# Fitting a minibinder to a C39 peptidase domain

The site considered here, on a peptidase C39 domain-containing protein from the Parcubacteria group, poses a mixed chemical problem. Aromatic and aliphatic side chains lie among loops whose backbone offers hydrogen-bonding partners, so a binder has to cover nonpolar surface without stranding polar groups. Every structure and outcome described below is computed, and none is measured.

Target sequence: MRHDVPHKEQTNTYNCGPTCLEMLLGFYGVSYDPTEIETICDARPGKGTDNNNLVKAIEAAGMGPTVKENASLDDIIGAIKEGNPVVVNYFNCKSNVGHYSIVKGVDMDKNVLLLADPKNGDDYLLTFDHFQKHWHNHAKTIYAWMMYVNVSI

Starting binder sequence: MDFSWLFASGSDEDLTLRERLRFALKRLLVREQFARAVRRTGTPALRARYSPGSPAMRVERRIRRRIRRLLAA

The predicted pose of the binder on its target:
């Protein structure tokens, strides 16, 4: 199962969070000013942004986010199966920093997540084992954080 | 206006028409939540873009109503 999230590369070393919000909004056919998103997210050099600022940005957009901490891969898989791309915070071993990305799909035969990643590129693959091991913020104070938008029909 | 984004799921598997319509309806409902928020608090440019009377928003409402009818059948 995969969702075609419109990919965007981050434009600096600290705006991966706002860039994920642009991609998520684009999946819902919404174009929002990138400068406004970056300001709401309080993205700063050397710090990036935090989870609460991403949640506040989606709330301000009126979109009713679902947020989880200490989640499981089954929570991500469930959200994907319901039609919902998932924003995650994980430790990016390639850049050695905490990072935001979007899970846009899952392959249960290969045990991989498919990401629209603002740094590592479109169609970026992570194994379930690698992702679970690194599914935490930079400071290792928040584990298995995820956010997605859903509506009841 | 291009509405192909409504059907941007399941390229790696065979989805039923009902599943595709459910995903499309979810996306339209999320976009409508955004449009309502922008009408309350957005800049004048954003308010005009998401105005209920705009051609794009009129077409979107027709598509949403048609999808709801198909899912109810």
């Amino acid at each position: 199962m995969r969702h075609d999230v419109p990919h965007k590369e981050q434009t600096n070393t600290y705006n991966c969070g706002p860039t994920c919000l642009e991609m998520l909004l684009g999946f819902y056919g919404v174009s929002y000013d990138p400068t406004e998103i970056e300001t709401i997210c309080d993205a700063r050099p050397g710090k990036g942004t935090d989870n609460n600022n991403l949640v506040k940005a989606i709330e301000a957009a009126g979109m009713g986010p679902t947020v989880k901490e200490n989640a499981s891969l089954d929570d991500i898989i469930g959200a994907i199966k319901e039609g919902n791309p998932v924003v995650v915070n994980y430790f990016n071993c390639k850049s050695n920093v905490g990072h935001y990305s979007i899970v846009k799909g899952v392959d249960m035969d290969k045990n991989v997540l498919l990401l629209a990643d603002p740094k590592n590129g479109d169609d970026y693959l992570l194994t379930f084992d690698h992702f679970q091991k690194h599914w935490h913020n930079h400071a290792k104070t928040i584990y298995a954080w995820m956010m997605y938008v859903n509506v009841s029909i | 206006m291009d509405f192909s984004w409504l059907f941007a799921s399941g390229s790696d598997e065979d989805l039923t028409l009902r599943e595709r319509l459910r995903f499309a309806l979810k996306r339209l409902l999320v976009r409508e939540q955004f449009a309502r928020a922008v009408r309350r608090t957005g800049t004048p440019a954003l308010r005009a873009r998401y105005s209920p009377g705009s051609p794009a928003m009129r077409v979107e409402r027709r598509i949403r109503r048609r999808i709801r009818r198909l899912l109810a059948a």

The 73-residue binder meets the target with its N-terminal loop and two helices. Each variant is built from and compared with the reference, the best design up to that point. Mutations always refer to the binder.

## W5F+R22E+R49L

This combination is predicted to be beneficial. In the binder's N-terminal loop, Phe5 rests against target Tyr28 and Gly29, as tryptophan did. On helix 1, Glu22 lies against target Ile153, which arginine only grazed, while position 49 on helix 2 remains marginal to target Ser31.

Binder Arg31 gains a hydrogen bond to the target's Tyr28 backbone, although binder Asp12 loses hold of target Met1. No single mutation can take the credit. The variant becomes the reference.

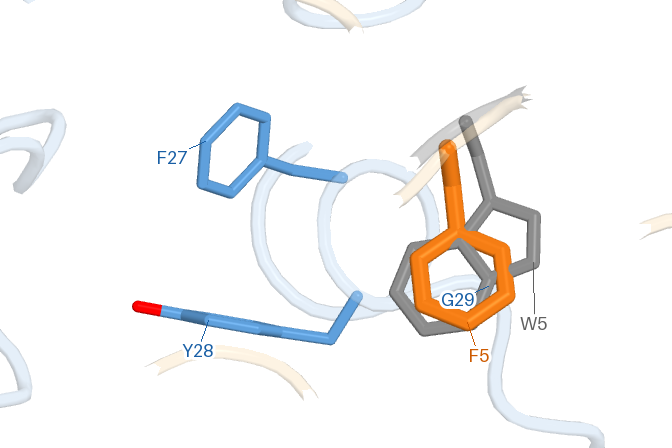
W5F beside target Phe27, Tyr28 and Gly29, with the old side chain gray, the new one orange and target residues blue. Here and below, any dashes link polar atoms that lie close in one sampled model; the text goes by what most predictions agree on, which may be fewer bonds.

## A8L+V30F+Q33T

The prediction here is strongly deleterious, and the binder cannot be placed reliably. In the reference, loop residue Ala8 pairs its backbone with target Asp4, and Gln33 on helix 1 only skims the site. Binder Val30, on the same helix, nestles among target Tyr28, Met63, Val149 and Val151. A phenyl ring may be too large there, though the other mutations could contribute.

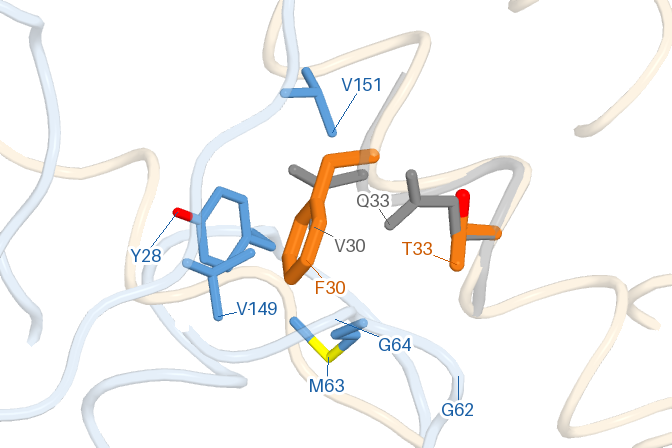
V30F and Q33T, overlaid on the reference pose, near target Tyr28, Met63, Val149 and Val151.

## A8G+F23E

Together these mutations are predicted to be highly deleterious, leaving no dependable model of the complex. Binder Phe23, on helix 1, had covered target His3, Glu82 and Gly83. Glutamate would replace that ring with a negative charge near Glu82, a plausible source of repulsion. Glycine at binder position 8 can still form backbone hydrogen bonds, but may loosen the loop.

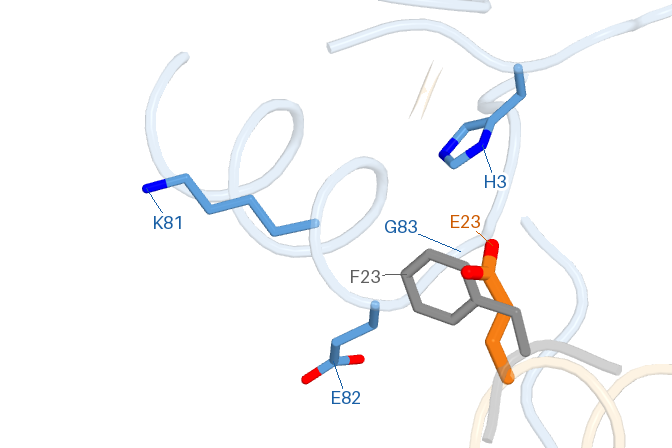
F23E near target His3, Glu82 and Gly83.

## F5L+F23L+L46F

A large deleterious effect is predicted. Binder Leu5 no longer holds target Tyr28 and Gly29, and Leu23 retains only target Glu82. On helix 2, Phe46 meets target Ser31, Tyr32 and Asp33, just as leucine did. The binder's loop also loses hydrogen bonds to target His3 and Asp4. Leucine seems to lack the reach of the rings at positions 5 and 23.

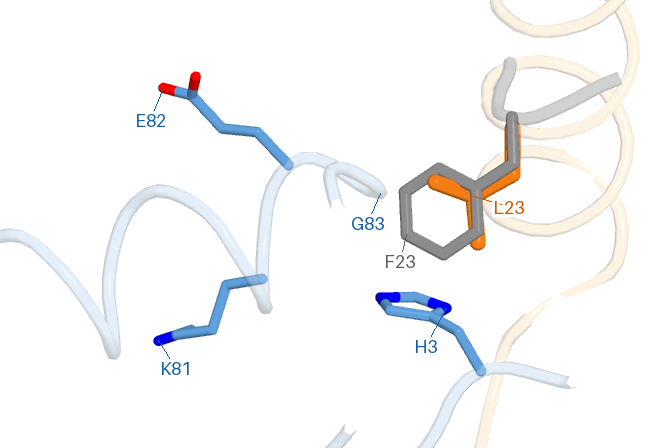
F23L beside target His3, Glu82 and Gly83.

## L29Y+V30L

This pair on helix 1 is predicted to be markedly deleterious. Binder Tyr29 keeps leucine's contact with target Val151, while Leu30 trades target Met63 for Asn150. Binder Arg31 also loses its hydrogen bond to the target's Tyr28 backbone. The larger side chains may nudge the helix out of place.

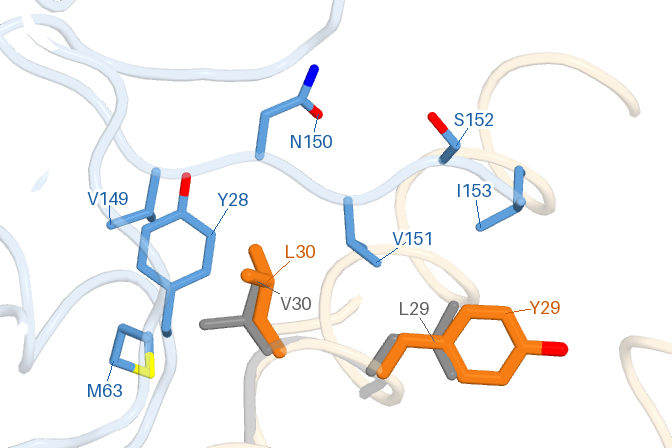
V30L and L29Y with target Tyr28, Met63, Asn150 and Val151.

## K26Y+T43S+L46I

The variant is predicted to be severely deleterious, and its binding mode is uncertain. On helix 1, Lys26 had hydrogen-bonded to the target's Glu82 backbone while lying along target Val151 and Ile153. Rigid tyrosine is unlikely to copy that pairing of a flexible stem with an amine. The other mutations alter binder Thr43, a loop residue grazing target Asp33, and the shape of Leu46 against target Ser31 through Asp33.

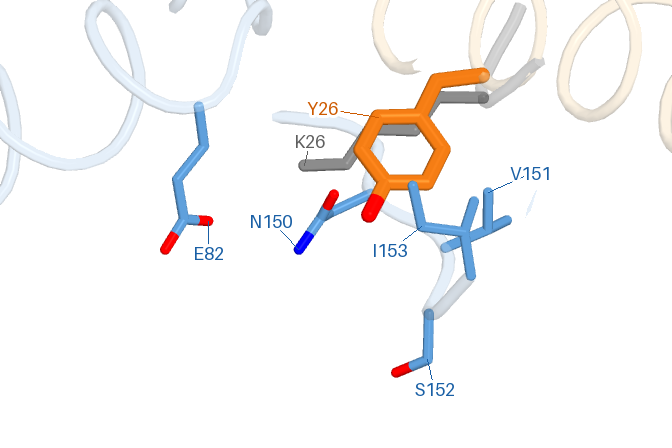
K26Y, superimposed on the reference pose, near target Glu82, Val151 and Ile153.

## A37D+Y50W

These mutations are predicted to be strongly deleterious. On helix 1, binder Ala37 touched target Ala61, whereas aspartate meets Gly62, bringing charge to a patch with no complementary side chain. On helix 2, Trp50 contacts target Val30 but gives up tyrosine's hydrogen bond to the target's Ser31 backbone. Either change could matter, and the binder's Val30 also slips off target Met63.

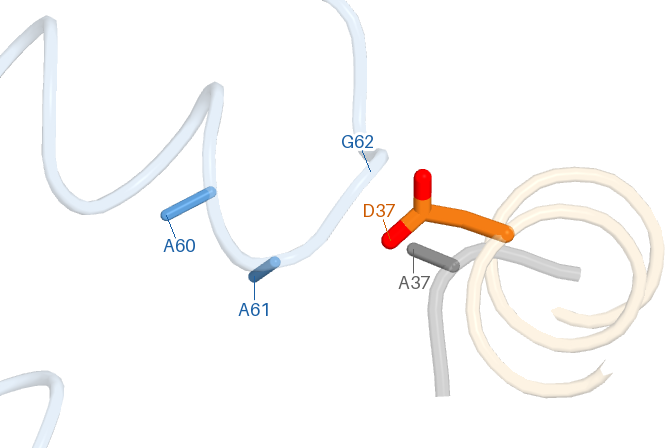
A37D beside target Ala60, Ala61 and Gly62.

## K26Q+Y50V

The predicted effect is deleterious by a wide margin, with no trustworthy placement of the binder. Glutamine is shorter than binder Lys26 and uncharged, so it may serve the target's Glu82 backbone less well. Valine cannot supply the hydrogen bond from binder Tyr50 to the target's Ser31 backbone. Both losses are plausible causes.

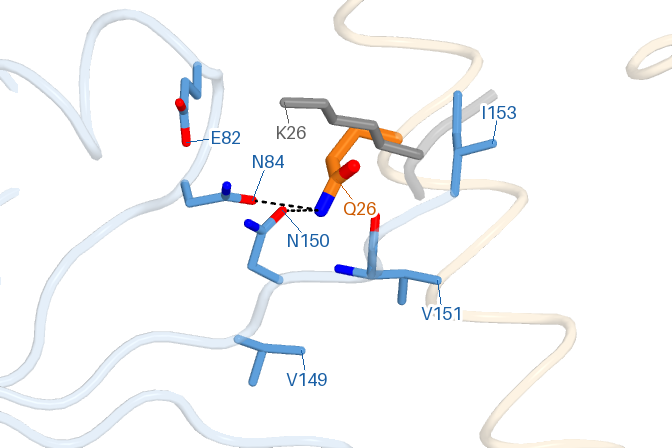
K26Q near target Glu82, Asn150, Val151 and Ile153.

## R31I+F34L

Making both mutations on helix 1 is predicted to be very deleterious. Binder Arg31 hydrogen-bonded to the backbone of target Tyr28 and Gly29, but isoleucine has no side-chain donor and merely brushes them. Binder Leu34 keeps target Val30 and Met63 while losing Ser31, Tyr32 and Ala61. A new salt bridge from binder Arg27 to target Asp4 apparently cannot compensate.

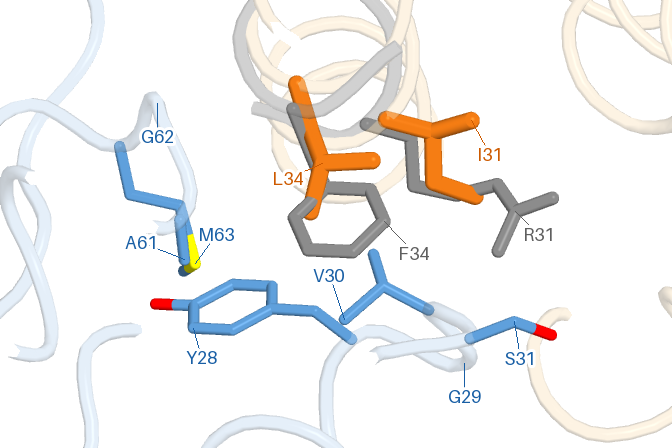
F34L and R31I with target Tyr28, Gly29, Val30, Ala61 and Met63.

## L15Q+V30E+F34W

This set is predicted to be sharply deleterious, and the complex has no reliable arrangement. Loop residue Leu15 had only fleeting contact with target Met1, so suspicion falls on helix 1. Binder Glu30 would put a carboxylate among the target's largely nonpolar Tyr28, Met63 and Val149. Tryptophan may also overfill the space binder Phe34 occupied between target Val30 and Ala61.

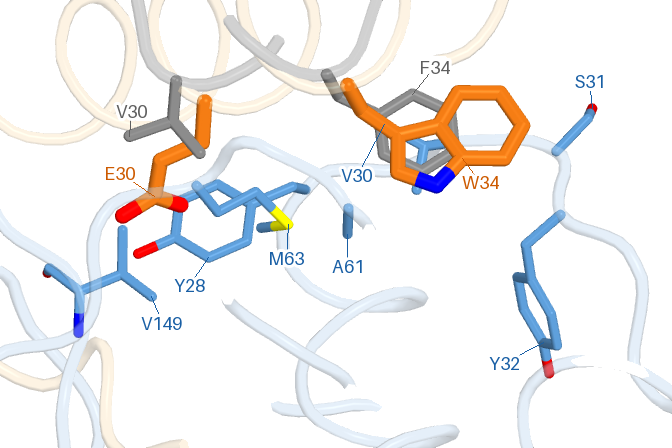
F34W and V30E, laid over the reference pose, near target Tyr28, Val30, Ala61, Met63 and Val149.

## L25N+V30L

Here the prediction is heavily deleterious. On helix 1, polar Asn25 loses leucine's contact with target Ile153, and binder Glu22 lets go of it too. Binder Leu30 keeps all of valine's partners this time and adds target Asn150, while new hydrogen bonds reach target Asn84 and Ser152. Uncovering Ile153 may outweigh those gains, or leucine may fit poorly at position 30 despite its contacts.

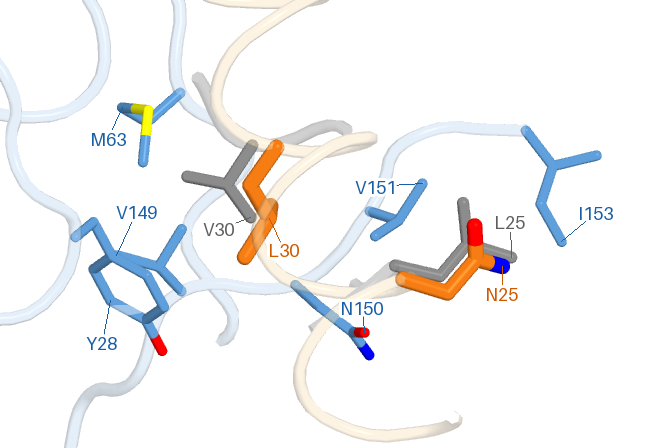
V30L and L25N with target Tyr28, Met63, Val151 and Ile153.

## S9T+F34Y

These substitutions are predicted to be beneficial. In the binder's loop, Thr9 preserves serine's hydrogen bond to target His3 and also rests against that residue. Binder Tyr34 stays against target Val30, Ser31, Ala61 and Met63, loses Tyr32, and gains a hydrogen bond to the Ser31 backbone.

Binder Leu15 and Thr43 now engage target Met1 and Asp33 respectively, while binder Phe23 leaves His3. Each mutation adds a small group to an existing fit, which may explain the gain, though their shares are unknown. This variant is the new reference, carrying the earlier W5F+R22E+R49L with it.

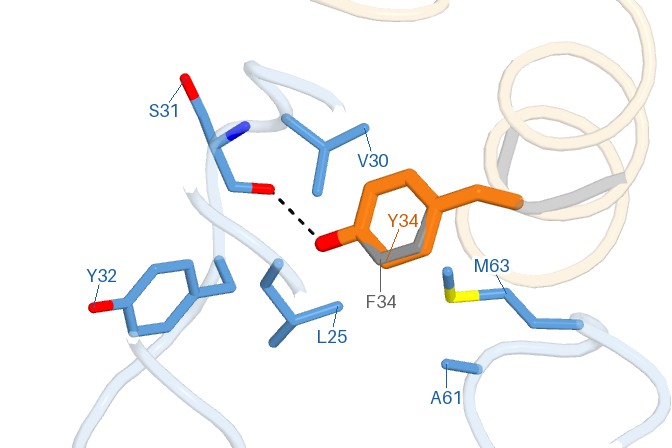
F34Y among target Val30, Ser31, Tyr32, Ala61 and Met63.

## L29W+T43K

A strongly deleterious result is predicted, with the binder's position left unresolved. Binder Leu29 lay against target Val151, where an indole may be too bulky. Lysine in place of binder Thr43 might be expected to attract neighboring target Asp33, but any such advantage does not rescue the pair.

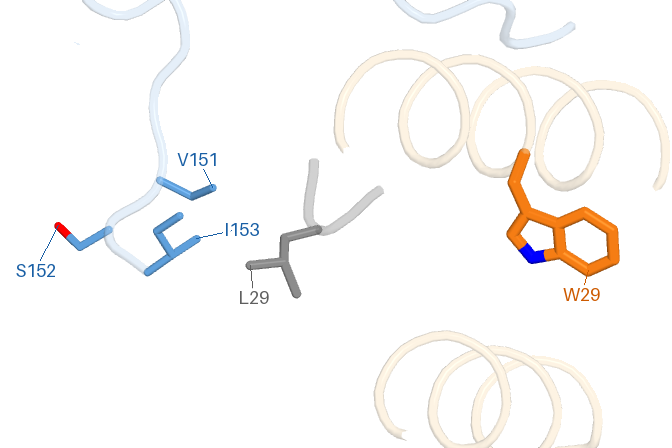
L29W, placed on the reference pose, near target Val151, Ser152 and Ile153.

## V30T+R31N

The double mutation is predicted to be profoundly deleterious and yields no credible binding geometry. Threonine resembles binder Val30 in shape but would bring a hydroxyl into a nonpolar hollow. Asparagine can donate hydrogen bonds, yet is probably too short to replace binder Arg31 at the backbone of target Tyr28 and Gly29.

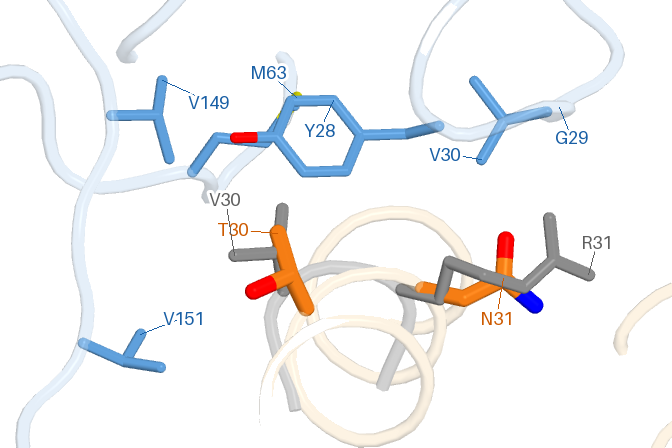
V30T and R31N, overlaid on the reference pose, with target Tyr28, Gly29, Met63 and Val149.

## V30L+L46A

This variant is predicted to be deleterious, though less so than the earlier ones containing V30L. Binder Leu30 again exchanges target Met63 for Asn150, and Ala46 no longer reaches target Ser31 and Tyr32. Binder Arg31 also disengages from target Tyr28. Leucine at position 30 has accompanied a decline each time, which suggests valine fits better, although V30L never appears alone.

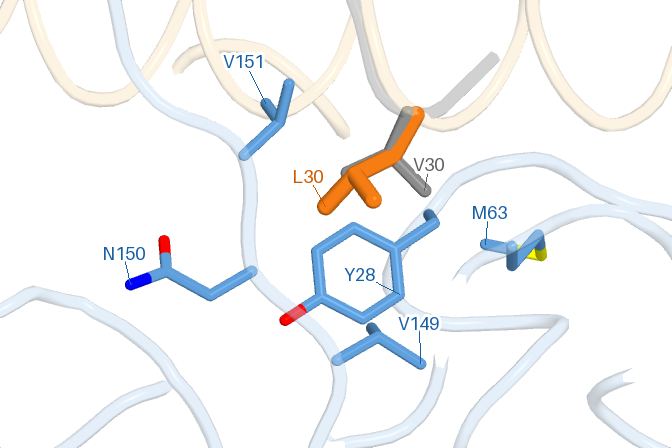
V30L among target Tyr28, Met63, Val149, Asn150 and Val151.

## K26H+V30F+Y50L

The combination is predicted to be severely deleterious, and no convincing complex emerges. In this reference, binder Lys26 hydrogen-bonds to target Asn150 as well as the Glu82 backbone, a span histidine is unlikely to match. Binder Phe30 again risks crowding, and Leu50 lacks tyrosine's hydroxyl for the target's Ser31 backbone. Any of these could be responsible.

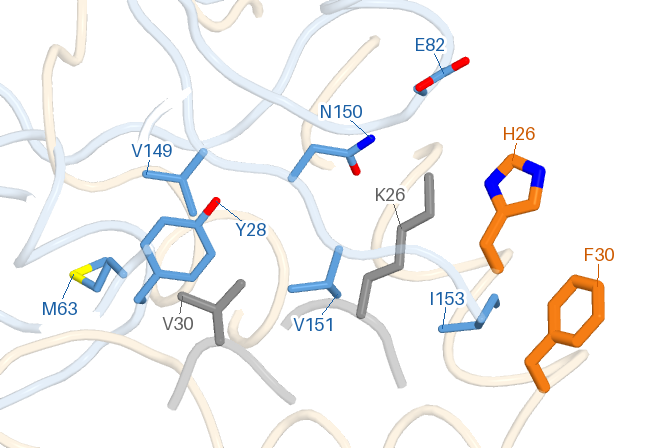
V30F and K26H, superimposed on the reference pose, near target Tyr28, Met63, Glu82 and Asn150.

## E22D+Y34R

For this pair, the predicted effect is substantially deleterious. The shorter binder Asp22 loses target Ile153. Binder Arg34 retains most of tyrosine's contacts and adds a hydrogen bond to the target's Ala61 backbone, so its contacts alone do not explain the decline. Binder Leu25, Lys26 and Val30 lose target Ile153, Val151 and Met63 respectively, suggesting that helix 1 sits less snugly.

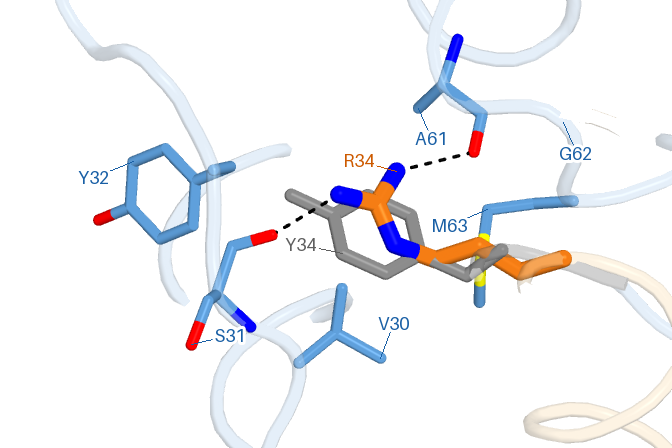
Y34R beside target Val30, Ser31, Ala61 and Met63.

## F23L+R31N+Q33I

These mutations on helix 1 are predicted to be highly deleterious, leaving the binder's orientation in doubt. Binder Leu23 offers less surface to target Glu82 and Gly83, and Asn31 again shortens the donor that reached the target's Tyr28 and Gly29 backbone. Binder Gln33 was peripheral, near target Gly62 and Met63, so the former contacts point more toward the other two.

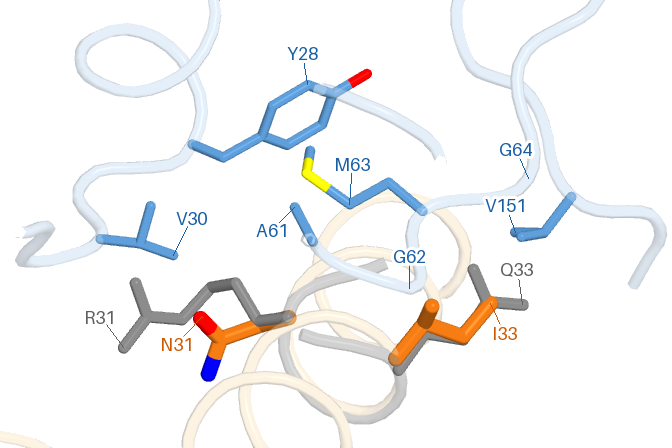
Q33I and R31N, laid over the reference pose, near target Tyr28, Val30, Gly62 and Met63.

## E22K+K26E+Y34P

The prediction is strongly deleterious, with no well-defined complex. Binder Lys22 reverses the charge beside target Ile153, and Glu26 cannot donate lysine's hydrogen bond to the target's Glu82 backbone. Proline removes the ring of binder Tyr34 from target Val30 and Met63 and probably distorts helix 1.

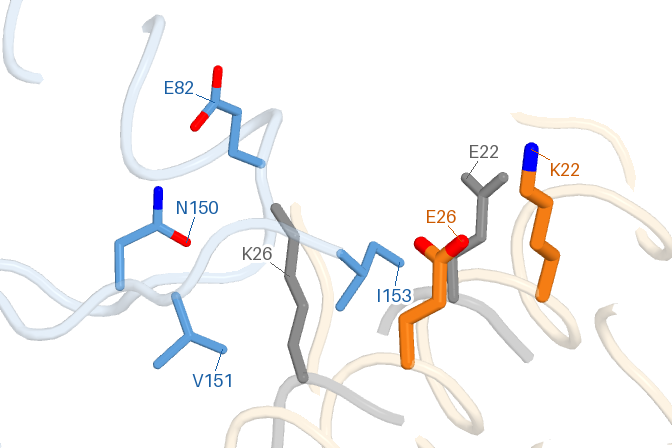
K26E and E22K, placed on the reference pose, near target Glu82, Asn150, Val151 and Ile153.

## The resulting design

The best design carries W5F+S9T+R22E+F34Y+R49L. Together these are predicted to be strongly beneficial relative to the start, and the interface is modelled with confidence.

Final binder sequence: MDFSFLFATGSDEDLTLRERLEFALKRLLVREQYARAVRRTGTPALRALYSPGSPAMRVERRIRRRIRRLLAA

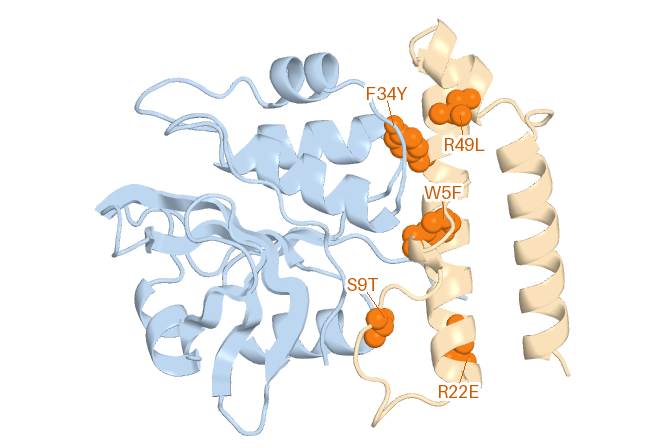
The whole final complex, with the target pale blue, the binder pale orange and side chains that differ from the start as orange spheres.

## What this target wants from a binder

Because mutations came in groups, the preferences at individual positions are inferences. On helix 1, the predictions favor a compact, nonpolar valine at position 30, amid target Tyr28, Met63, Val149 and Val151. Binder Leu25 and Leu29 cover target Ile153 and Val151, with Glu22 alongside Ile153. Phenylalanine suits binder position 23, and small alanine suits position 37.

They also favor side chains that cover surface while reaching target backbone: binder Lys26 for Glu82, Arg31 for Tyr28 and Gly29, and Tyr34 and Tyr50 for Ser31. On helix 2, leucine at position 46 covers target Ser31 and Tyr32. In the binder's loop, an aromatic ring at position 5 meets target Tyr28, threonine at position 9 meets His3, and the backbone of Ala8 and Gly10 pairs with target Asp4 and Arg2.

The predictions discourage extra bulk at binder positions 29 and 30, polar groups at 25 and 30, acids at 23, 26 and 37, shorter replacements for Lys26 and Arg31, and loss of the rings at 5, 23, 34 and 50. An added hydrogen bond is not enough in these models when the surrounding nonpolar fit deteriorates.